# Fitting a minibinder to a NimA-like flavoprotein

The target is a nitroimidazole reductase NimA-like, FMN-containing flavoprotein from Hyphomicrobiales, in the pyridoxamine 5'-phosphate oxidase superfamily.

Target sequence: MAAGVSTAAPGGESLAARGENSSCHYSDNEEEAMMIIRELTHNQCISLIEAKRVARLGCSLDGQPYVVTIFYAYAEGHAYAFTLPGRKLDIMRANPKVALLVEETGSGRSWKSAMAEGSFEELPDRIGHKTLRERAWTLLSKYSDWWEPGALKPELPPVTDQSPHTFFRIHIDRVTGREAIDVEEQP

Starting 94-residue minibinder: DNDKKYKGFGRNAMIMLVYSIDGDEESVEEIKQEFKQKVEGANDEEEAKEILKELAEALAEKFDVDLEALEELVDFFFDKYQKYLEENEDEDDQ

Folding the sequences together gives this model.
């Protein structure tokens, strides 16, 4: 990708053509640009993963990485999602080792980023996975504008054996993260 | 009060649909931005569903994705939205 430094690191916004850096930036800019970069704790990483719904999923097969954006919901050490048939599902079925990258842009130039490493587990339409599929849908639907906490009764949707979409989860084994804090915006 | 529940349905279903497929980020983002405006212009839930079916067609045309699978997802989301409406009288009370 020619846009090397991701416009989404962090925050997910594309860097429009704002190439306005004309010239030599002087010392005044350095003083106004004070930022502290530090590692997030495990709990801070989990909190970020739990708060977000969109992640970059990394998977690989035969040494070839593949990255795609997914919608997910986190609960109890797992990220739940679904997918249609396609490349990410084929790759994950062949090699379940995956990563998820989540990001958040704060006020000013503040940001947070966390990466989870883990393993894909398919939740097929079978008796042993029916409850997990129903939980996956409940978690995925819980943060939508169309249903708020307490707005839907807990009710499990019907499960069909022939649905074209596949529910899955990622068991999270390890998380790491970093944040940038704008010193002048700290209370 | 212009922020009606069907607009929330449209936005959230659009997000779930575009991220259920395999597409390069730039192309997916372009389609998402185009349909975000269409969803914001919808006048009721049936129009929002029709816009999502148009999105399914755009995704199927742009990427190697089965249109019937995308349309099944739209129908699945709409059925869940209809069930939500039937089970909840009015979220404006809260």
């Amino acid at each position: 990708m020619a846009a090397g430094v991701s416009t989404a690191a962090p925050g997910g916004e594309s860097l429009a053509a704002r190439g306005e850096n004309s010239s030599c930036h002087y010392s005044d800019n350095e003083e106004e640009a004070m930022m502290i970069i530090r590692e997030l704790t495990h709990n801070q990483c989990i909190s970020l993963i739990e708060a977000k719904r969109v992640a970059r999923l990394g998977c690989s097969l035969d040494g070839q990485p593949y990255v795609v954006t997914i919608f997910y919901a986190y609960a109890e050490g797992h990220a739940y999602a679904f997918t249609l048939p396609g490349r990410k599902l084929d790759i994950m079925r062949a090699n379940p080792k995956v990563a998820l990258l989540v990001e958040e842009t704060g006020s000013g130039r503040s940001w947070k980023s966390a990466m989870a490493e883990g393993s894909f587990e398919e939740l097929p339409d079978r008796i042993g996975h029916k409850t997990l599929r129903e939980r996956a849908w409940t978690l995925l639907s819980k943060y939508s504008d169309w249903w708020e906490p307490g707005a839907l009764k807990p009710e499990l949707p019907p499960v069909t054996d022939q649905s074209p979409h596949t529910f899955f989860r990622i068991h999270i084994d390890r998380v790491t993260g970093r944040e940038a804090i704008d010193v002048e915006e700290q209370p | 009060d212009n922020d009606k529940k069907y607009k929330g349905f449209g936005r959230n279903a659009m997000i779930m649909l575009v991220y259920s497929i395999d597409g390069d980020e730039e192309s997916v983002e372009e389609i998402k931005q185009e349909f975000k405006q269409k969803v914001e212009g919808a006048n009721d839930e049936e129009e929002a569903k029709e816009i999502l079916k148009e999105l399914a067609e755009a995704l199927a045309e742009k990427f190697d994705v089965d249109l019937e699978a995308l349309e099944e997802l739209v129908d699945f989301f709409f059925d869940k939205y209809q069930k939500y409406l039937e089970e909840n009288e009015d979220e404006d009370d809260q």

The site on the target spans strands bearing Val54, Arg56, Phe71 and Phe82, helices bearing Arg87, Lys88 and Trp137, and loop residues from Trp146 to His165.

All structures and binding effects here are computed, not measured, and may be mistaken. Each round makes substitutions in the working design, the best binder so far, and is compared with it.

## Helices 1 and 4

Round 1. What does p.Tyr19Phe/p.Ala69Arg do to the starting design?

Result: A large predicted loss. In helix 1, Phe19 keeps tyrosine's contacts with target Val54, Thr69 and Ile70 and adds Phe71. In helix 4, Arg69 meets target Pro85, whereas alanine sits against Leu84 and Pro164. Arginine may be too bulky here, although the missing tyrosine hydroxyl could also matter.

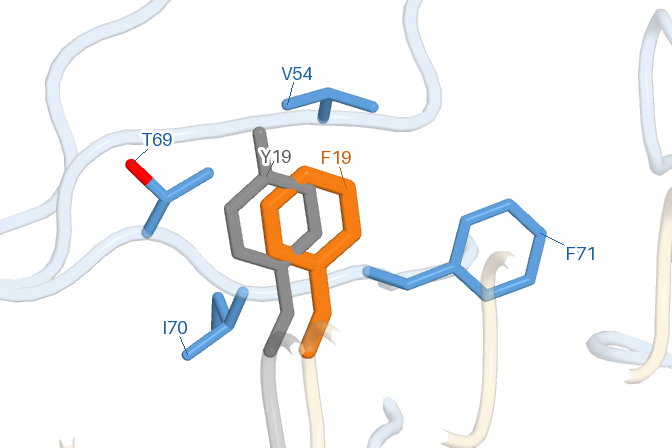
The p.Tyr19Phe substitution, old side chain gray and new orange, with target Val54, Thr69, Ile70 and Phe71 in blue. Dashes in these pictures mark polar contacts in a single prediction; the description keeps to bonds found in a majority of the models.

Round 2. How does helix 4 respond to p.Phe76Leu/p.Phe77Ile?

Result: The modelled interface deteriorates. Both original rings lie against target Trp137, and Phe77 also reaches target Phe82. Leu76 only grazes the tryptophan, and Ile77 holds no lasting contact. Smaller aliphatic side chains probably cover this aromatic surface less well.

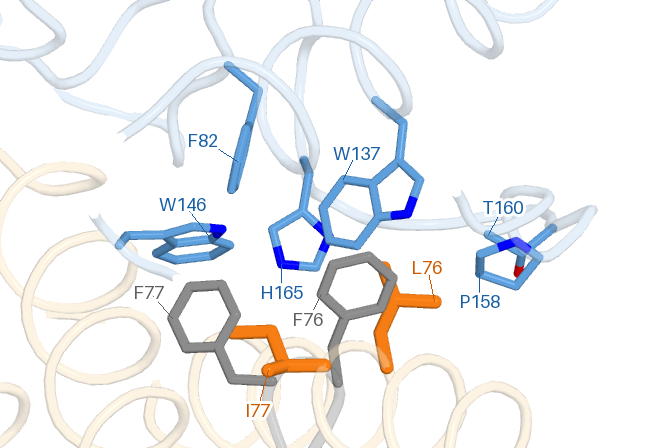
The p.Phe76Leu/p.Phe77Ile pair near target Phe82, Trp137 and His165.

Round 3. What follows from p.Glu72Asp/p.Tyr84Met?

Result: The predicted effect is about neutral, and the starting design stays. The shorter Asp72 remains against target Pro164 but loses the hydrogen bond to His165. Met84 gives up tyrosine's packing with target Trp146, Trp147 and Leu152, and the binder shifts. The contacts do not explain why these losses cost so little.

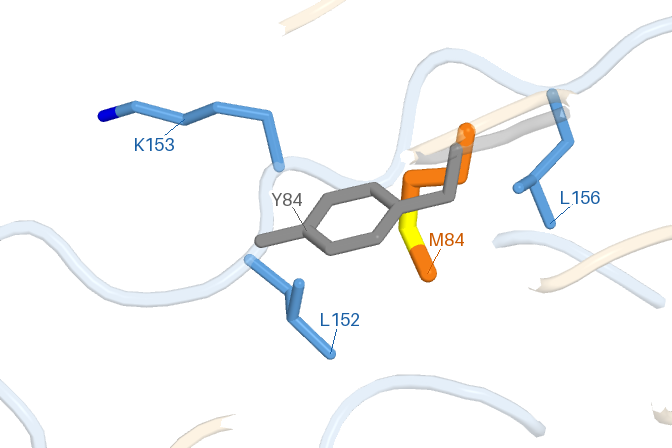
The p.Tyr84Met site with target Leu152, Lys153 and Leu156, the old binder overlaid on the new pose.

Round 4. How does p.Met16Phe/p.Glu87Lys fare?

Result: The pair is computed to be favorable and enters the working design. Like methionine, Phe16 touches target Phe82 and Trp137, but it trades Phe71 for Leu140 and His165, with a backbone hydrogen bond to the latter. Lys87 has no stable partner, yet it replaces a negative charge near target Glu155. Better aromatic packing, relief of repulsion or both could be responsible. The binder also repositions, altering contacts elsewhere.

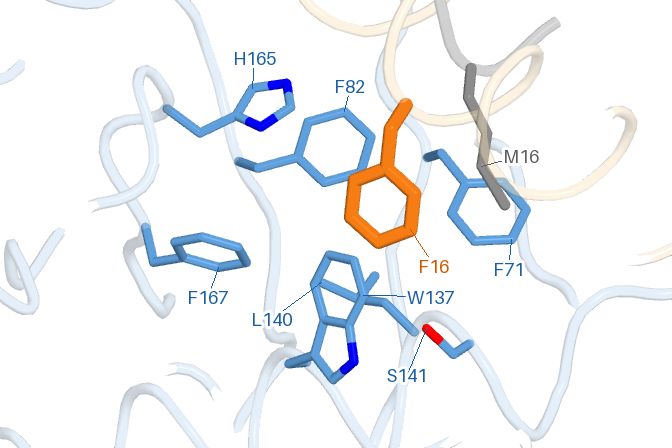
The p.Met16Phe substitution among target Phe71, Phe82, Trp137, Leu140 and His165.

## The acidic rim and the region around target Lys88

Round 5. What is the effect of p.Lys4Arg/p.Asp79Arg?

Result: The modelled interface is essentially unchanged, and neither substitution is kept. Binder Lys4 only brushes target Glu148, while binder Asp79 lies near the similarly charged target Asp161. Neither arginine finds a steady partner, so removing an apparent repulsion need not pay off.

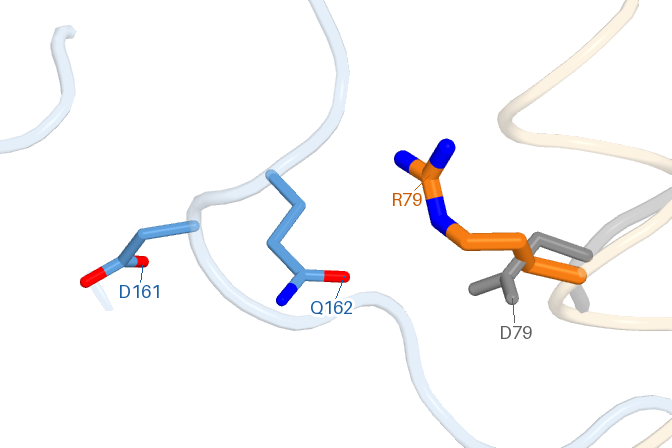
The p.Asp79Arg substitution beside target Asp161 and Gln162.

Round 6. What happens with p.Phe9Asn/p.Asp22Tyr?

Result: The predicted effect is strongly negative, and the binder cannot be placed reliably. In the working design, Phe9 rests on target Leu152. Asp22, in the loop after helix 1, hydrogen-bonds to target Tyr66 and the backbone of Arg87 and Lys88, and forms a salt bridge with Lys88. A bulky, neutral tyrosine seems ill suited to that network, though losing the Phe9 ring may contribute.

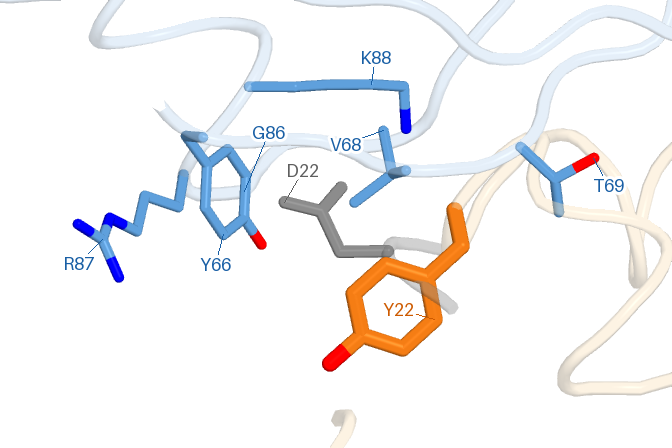
The p.Asp22Tyr variant overlaid on the earlier pose, with target Tyr66, Arg87 and Lys88.

Round 7. How does helix 1 take p.Phe9Tyr/p.Tyr19Gln?

Result: This is computed to be very unfavorable, with no dependable bound arrangement. Tyr19 in the working design spreads across target Val54, Thr69, Ile70, Phe71 and Phe82, a largely nonpolar patch that flexible, polar glutamine would probably cover poorly. The effect of adding a hydroxyl at binder position 9, near target Leu152, cannot be separated out.

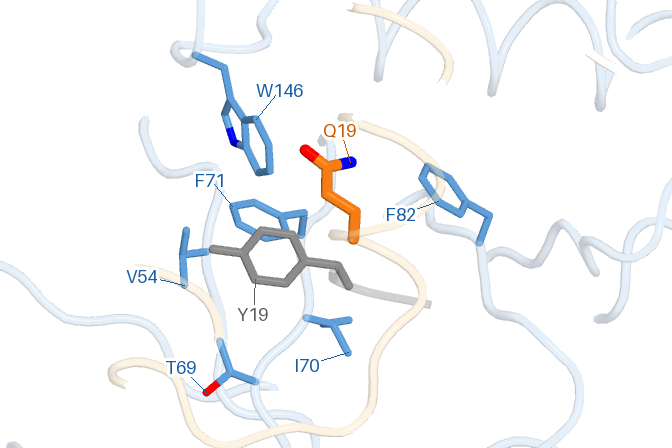
The p.Tyr19Gln substitution with target Val54, Thr69, Ile70, Phe71 and Phe82.

Round 8. What comes of p.Asp22Ile/p.Tyr84Ile?

Result: A large predicted loss, leaving the binder's placement uncertain. Isoleucine's side chain can supply neither the hydrogen bonds nor the charge that Asp22 offers around target Lys88. Binder Tyr84 by now only skims target Glu155, making position 22 the likelier cause.

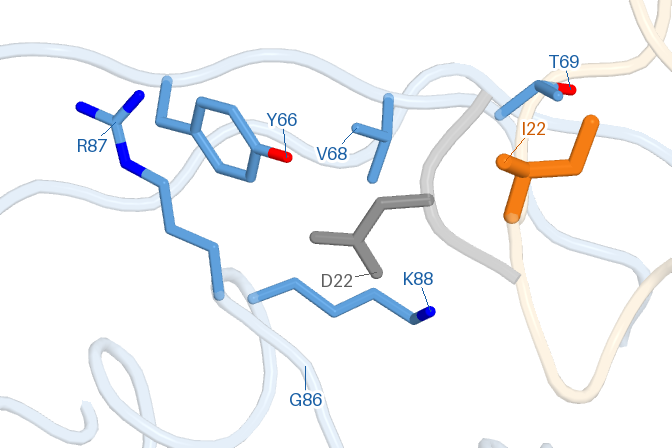
The p.Asp22Ile variant set on the earlier pose, beside target Tyr66, Val68 and Lys88.

## Helix 2, its preceding loop and helix 4

Round 9. How does p.Glu25Arg/p.Phe77Ile compare?

Result: The predicted effect is negative. Binder Glu25 forms a salt bridge with target Arg56. Arg25 instead brings like charges together, although it gains a salt bridge to target Glu103 and a backbone hydrogen bond to Thr69. Ile77 loses the ring's contacts with target Trp137 and His165, echoing round 2, so either substitution could account for the decline.

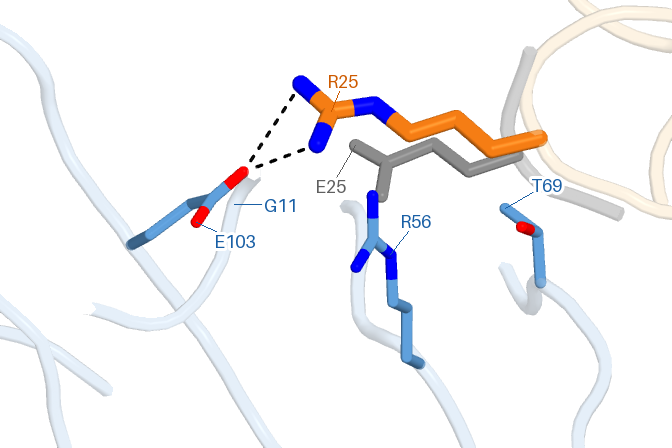
The p.Glu25Arg substitution near target Arg56, Thr69 and Glu103.

Round 10. What does p.Gly23Glu/p.Lys80Ser bring?

Result: The modelled interface deteriorates, and the binder moves. Gly23 shares a main-chain hydrogen bond with target Thr69, whereas Glu23 makes only glancing contact with target Val68 and Thr69. Ser80 touches target Trp137 but loses lysine's packing on Pro157 and hydrogen bond to the Pro158 backbone. Glycine's flexibility and lysine's reach may both be useful.

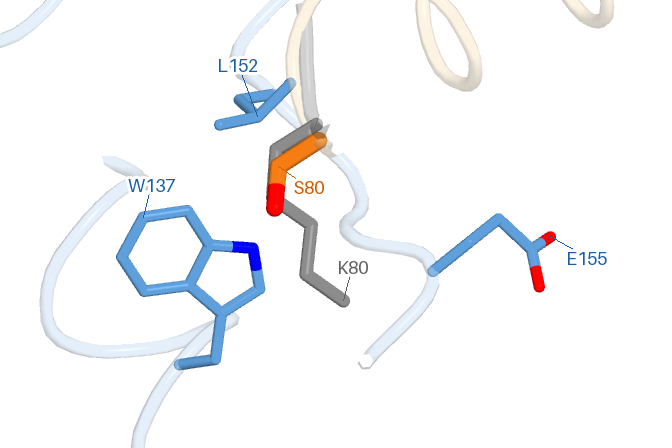
The p.Lys80Ser site with target Trp137, Leu152 and Glu155, the old binder overlaid on the new pose.

Round 11. What is the outcome of p.Phe9His/p.Asp22Val?

Result: The pair is computed to be strongly unfavorable, and no trustworthy pose emerges. Valine is near aspartate in size but lacks the carboxylate that engages target Tyr66 and Lys88. Histidine puts a more polar ring where Phe9 meets target Leu152. As in round 6, the two effects are entangled.

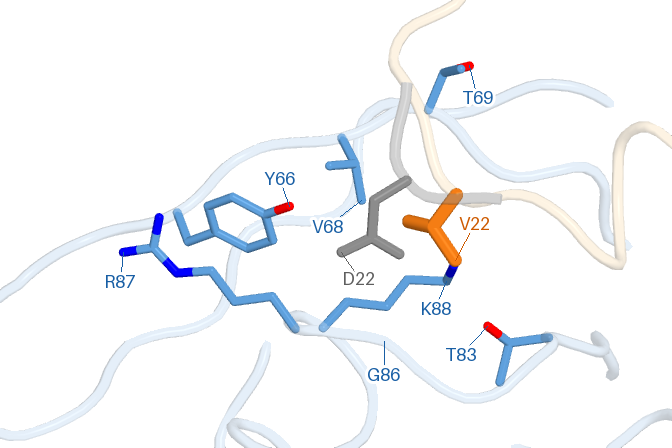
The p.Asp22Val variant superimposed on the earlier pose, with target Tyr66, Arg87 and Lys88.

Round 12. Where does p.Glu25Pro/p.Tyr84Pro lead?

Result: To a large predicted loss. Pro25 still touches target Arg56 but cannot form the salt bridge, Pro84 loses a faint contact with target Glu155, and the binder settles differently. Both positions are helical, so proline, which lacks a backbone amide hydrogen, may also distort the binder.

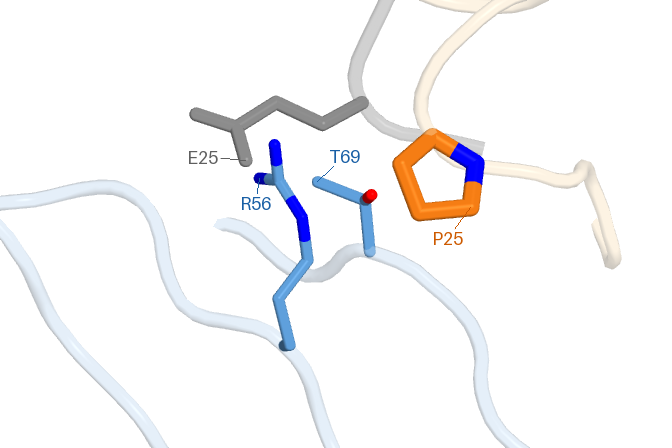
The p.Glu25Pro substitution beside target Arg56 and Thr69.

## Helix 4 beside target His165

Round 13. What happens on making p.Leu73Arg/p.Lys83Ala?

Result: The modelled interface deteriorates sharply. Leu73 nestles among target Leu84, Pro164 and His165, while Arg73 retains only His165, to which it hydrogen-bonds. Ala83 forfeits a salt bridge with target Asp161. The new hydrogen bond apparently cannot offset the lost packing and charge pairing.

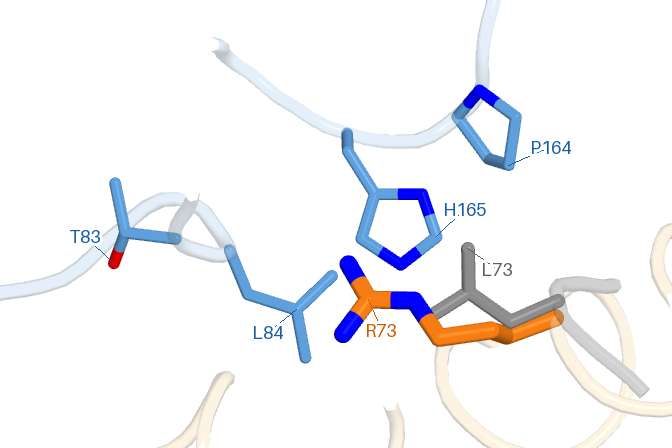
The p.Leu73Arg substitution with target Thr83, Leu84, Pro164 and His165.

Round 14. What about p.Val65Ile/p.Leu73Phe?

Result: A predicted loss. Phe73 keeps target Pro164 and His165 but not Leu84, and Ile65 loses valine's light touch on that same leucine. Elsewhere, binder Phe16 parts from target Leu140. Together with round 13, this suggests that side chains larger than leucine fit position 73 less well.

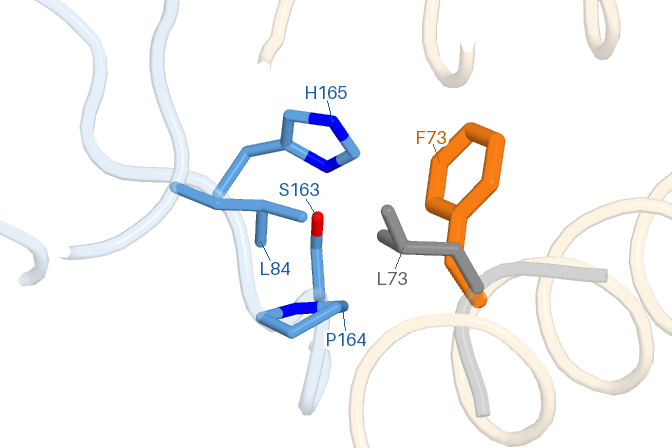
The p.Leu73Phe substitution among target Leu84, Ser163, Pro164 and His165.

## Both ends of helix 1

Round 15. How does p.Asp22Asn/p.Glu25Asn affect the design?

Result: The predicted effect is strongly negative, with no reliable placement. The substitutions remove the charges that pair with target Lys88 and Arg56. Because asparagine nearly matches aspartate in shape, charge seems important here, though the simultaneous change at binder position 25 prevents blaming Asn22 alone.

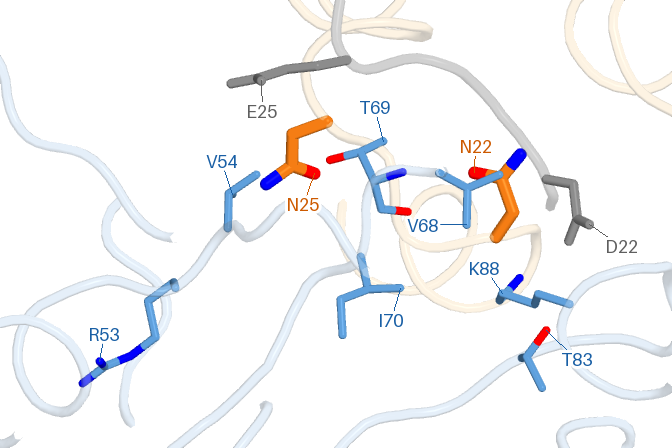
The p.Asp22Asn/p.Glu25Asn variant overlaid on the earlier pose, with target Val54, Val68, Thr69 and Lys88.

Round 16. What does p.Lys5Met/p.Asn12Leu do?

Result: A predicted gain, and both substitutions join the working design. Lys5 has no lasting contact, whereas Met5 lies against target Leu152 and Pro154. Leu12 exchanges asparagine's contact with target Trp146 for Ser141 and Leu156. Extending the nonpolar face of helix 1 toward this loop plausibly outweighs binder Phe77 losing touch with target His165, but neither substitution can be credited separately.

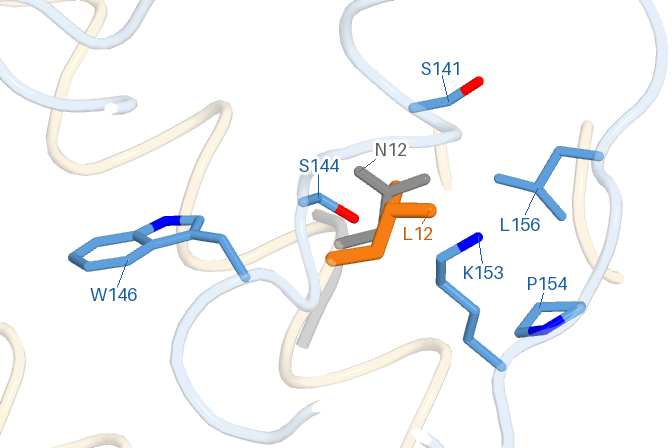
The p.Asn12Leu substitution near target Ser141, Trp146, Pro154 and Leu156.

## The interface as a whole

The best design overall carries p.Lys5Met/p.Asn12Leu/p.Met16Phe/p.Glu87Lys. It is computed to be more favorable than the start, and its interface is modelled with confidence.

Final sequence: DNDKMYKGFGRLAMIFLVYSIDGDEESVEEIKQEFKQKVEGANDEEEAKEILKELAEALAEKFDVDLEALEELVDFFFDKYQKYLEKNEDEDDQ

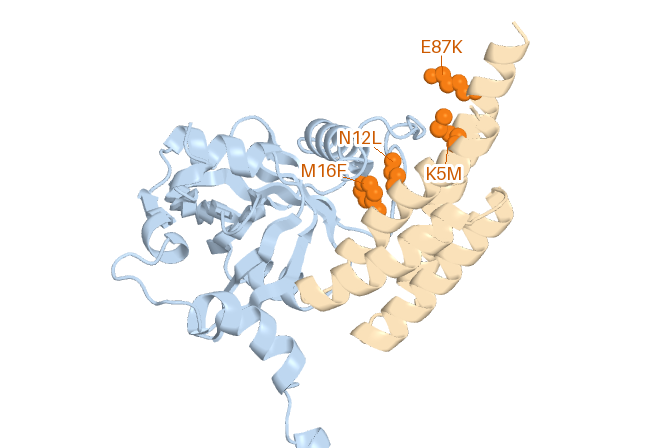
The final complex, target pale blue and binder pale orange, with side chains that differ from the start as orange spheres.

Because substitutions come in pairs, preferences at single positions are inferences. On binder helix 1, the predictions favor a broad nonpolar face: Met5, Phe9 and Leu12 toward the target loop around Leu152 and Leu156, Phe16 against target Phe82, Trp137 and Leu140, and Tyr19 across the target's strands.

Just beyond that helix, they favor a short carboxylate at binder position 22 for target Tyr66 and Lys88, glycine at 23 for the target's Thr69 backbone, and glutamate at 25 opposite target Arg56. Every variant lacking Asp22 loses its reliable pose.

On helix 4, they favor small Ala69, medium-sized nonpolar Leu73, aromatic rings at 76 and 77, and a long Lys80 reaching the target loop. Avoiding an acid at binder position 87 may help, while positions 4, 72, 79 and 84 tolerate some change. The predictions weigh against neutralizing or reversing the acids at 22 and 25, shrinking the central aromatic side chains, crowding positions 69 and 73, and putting proline into the helices.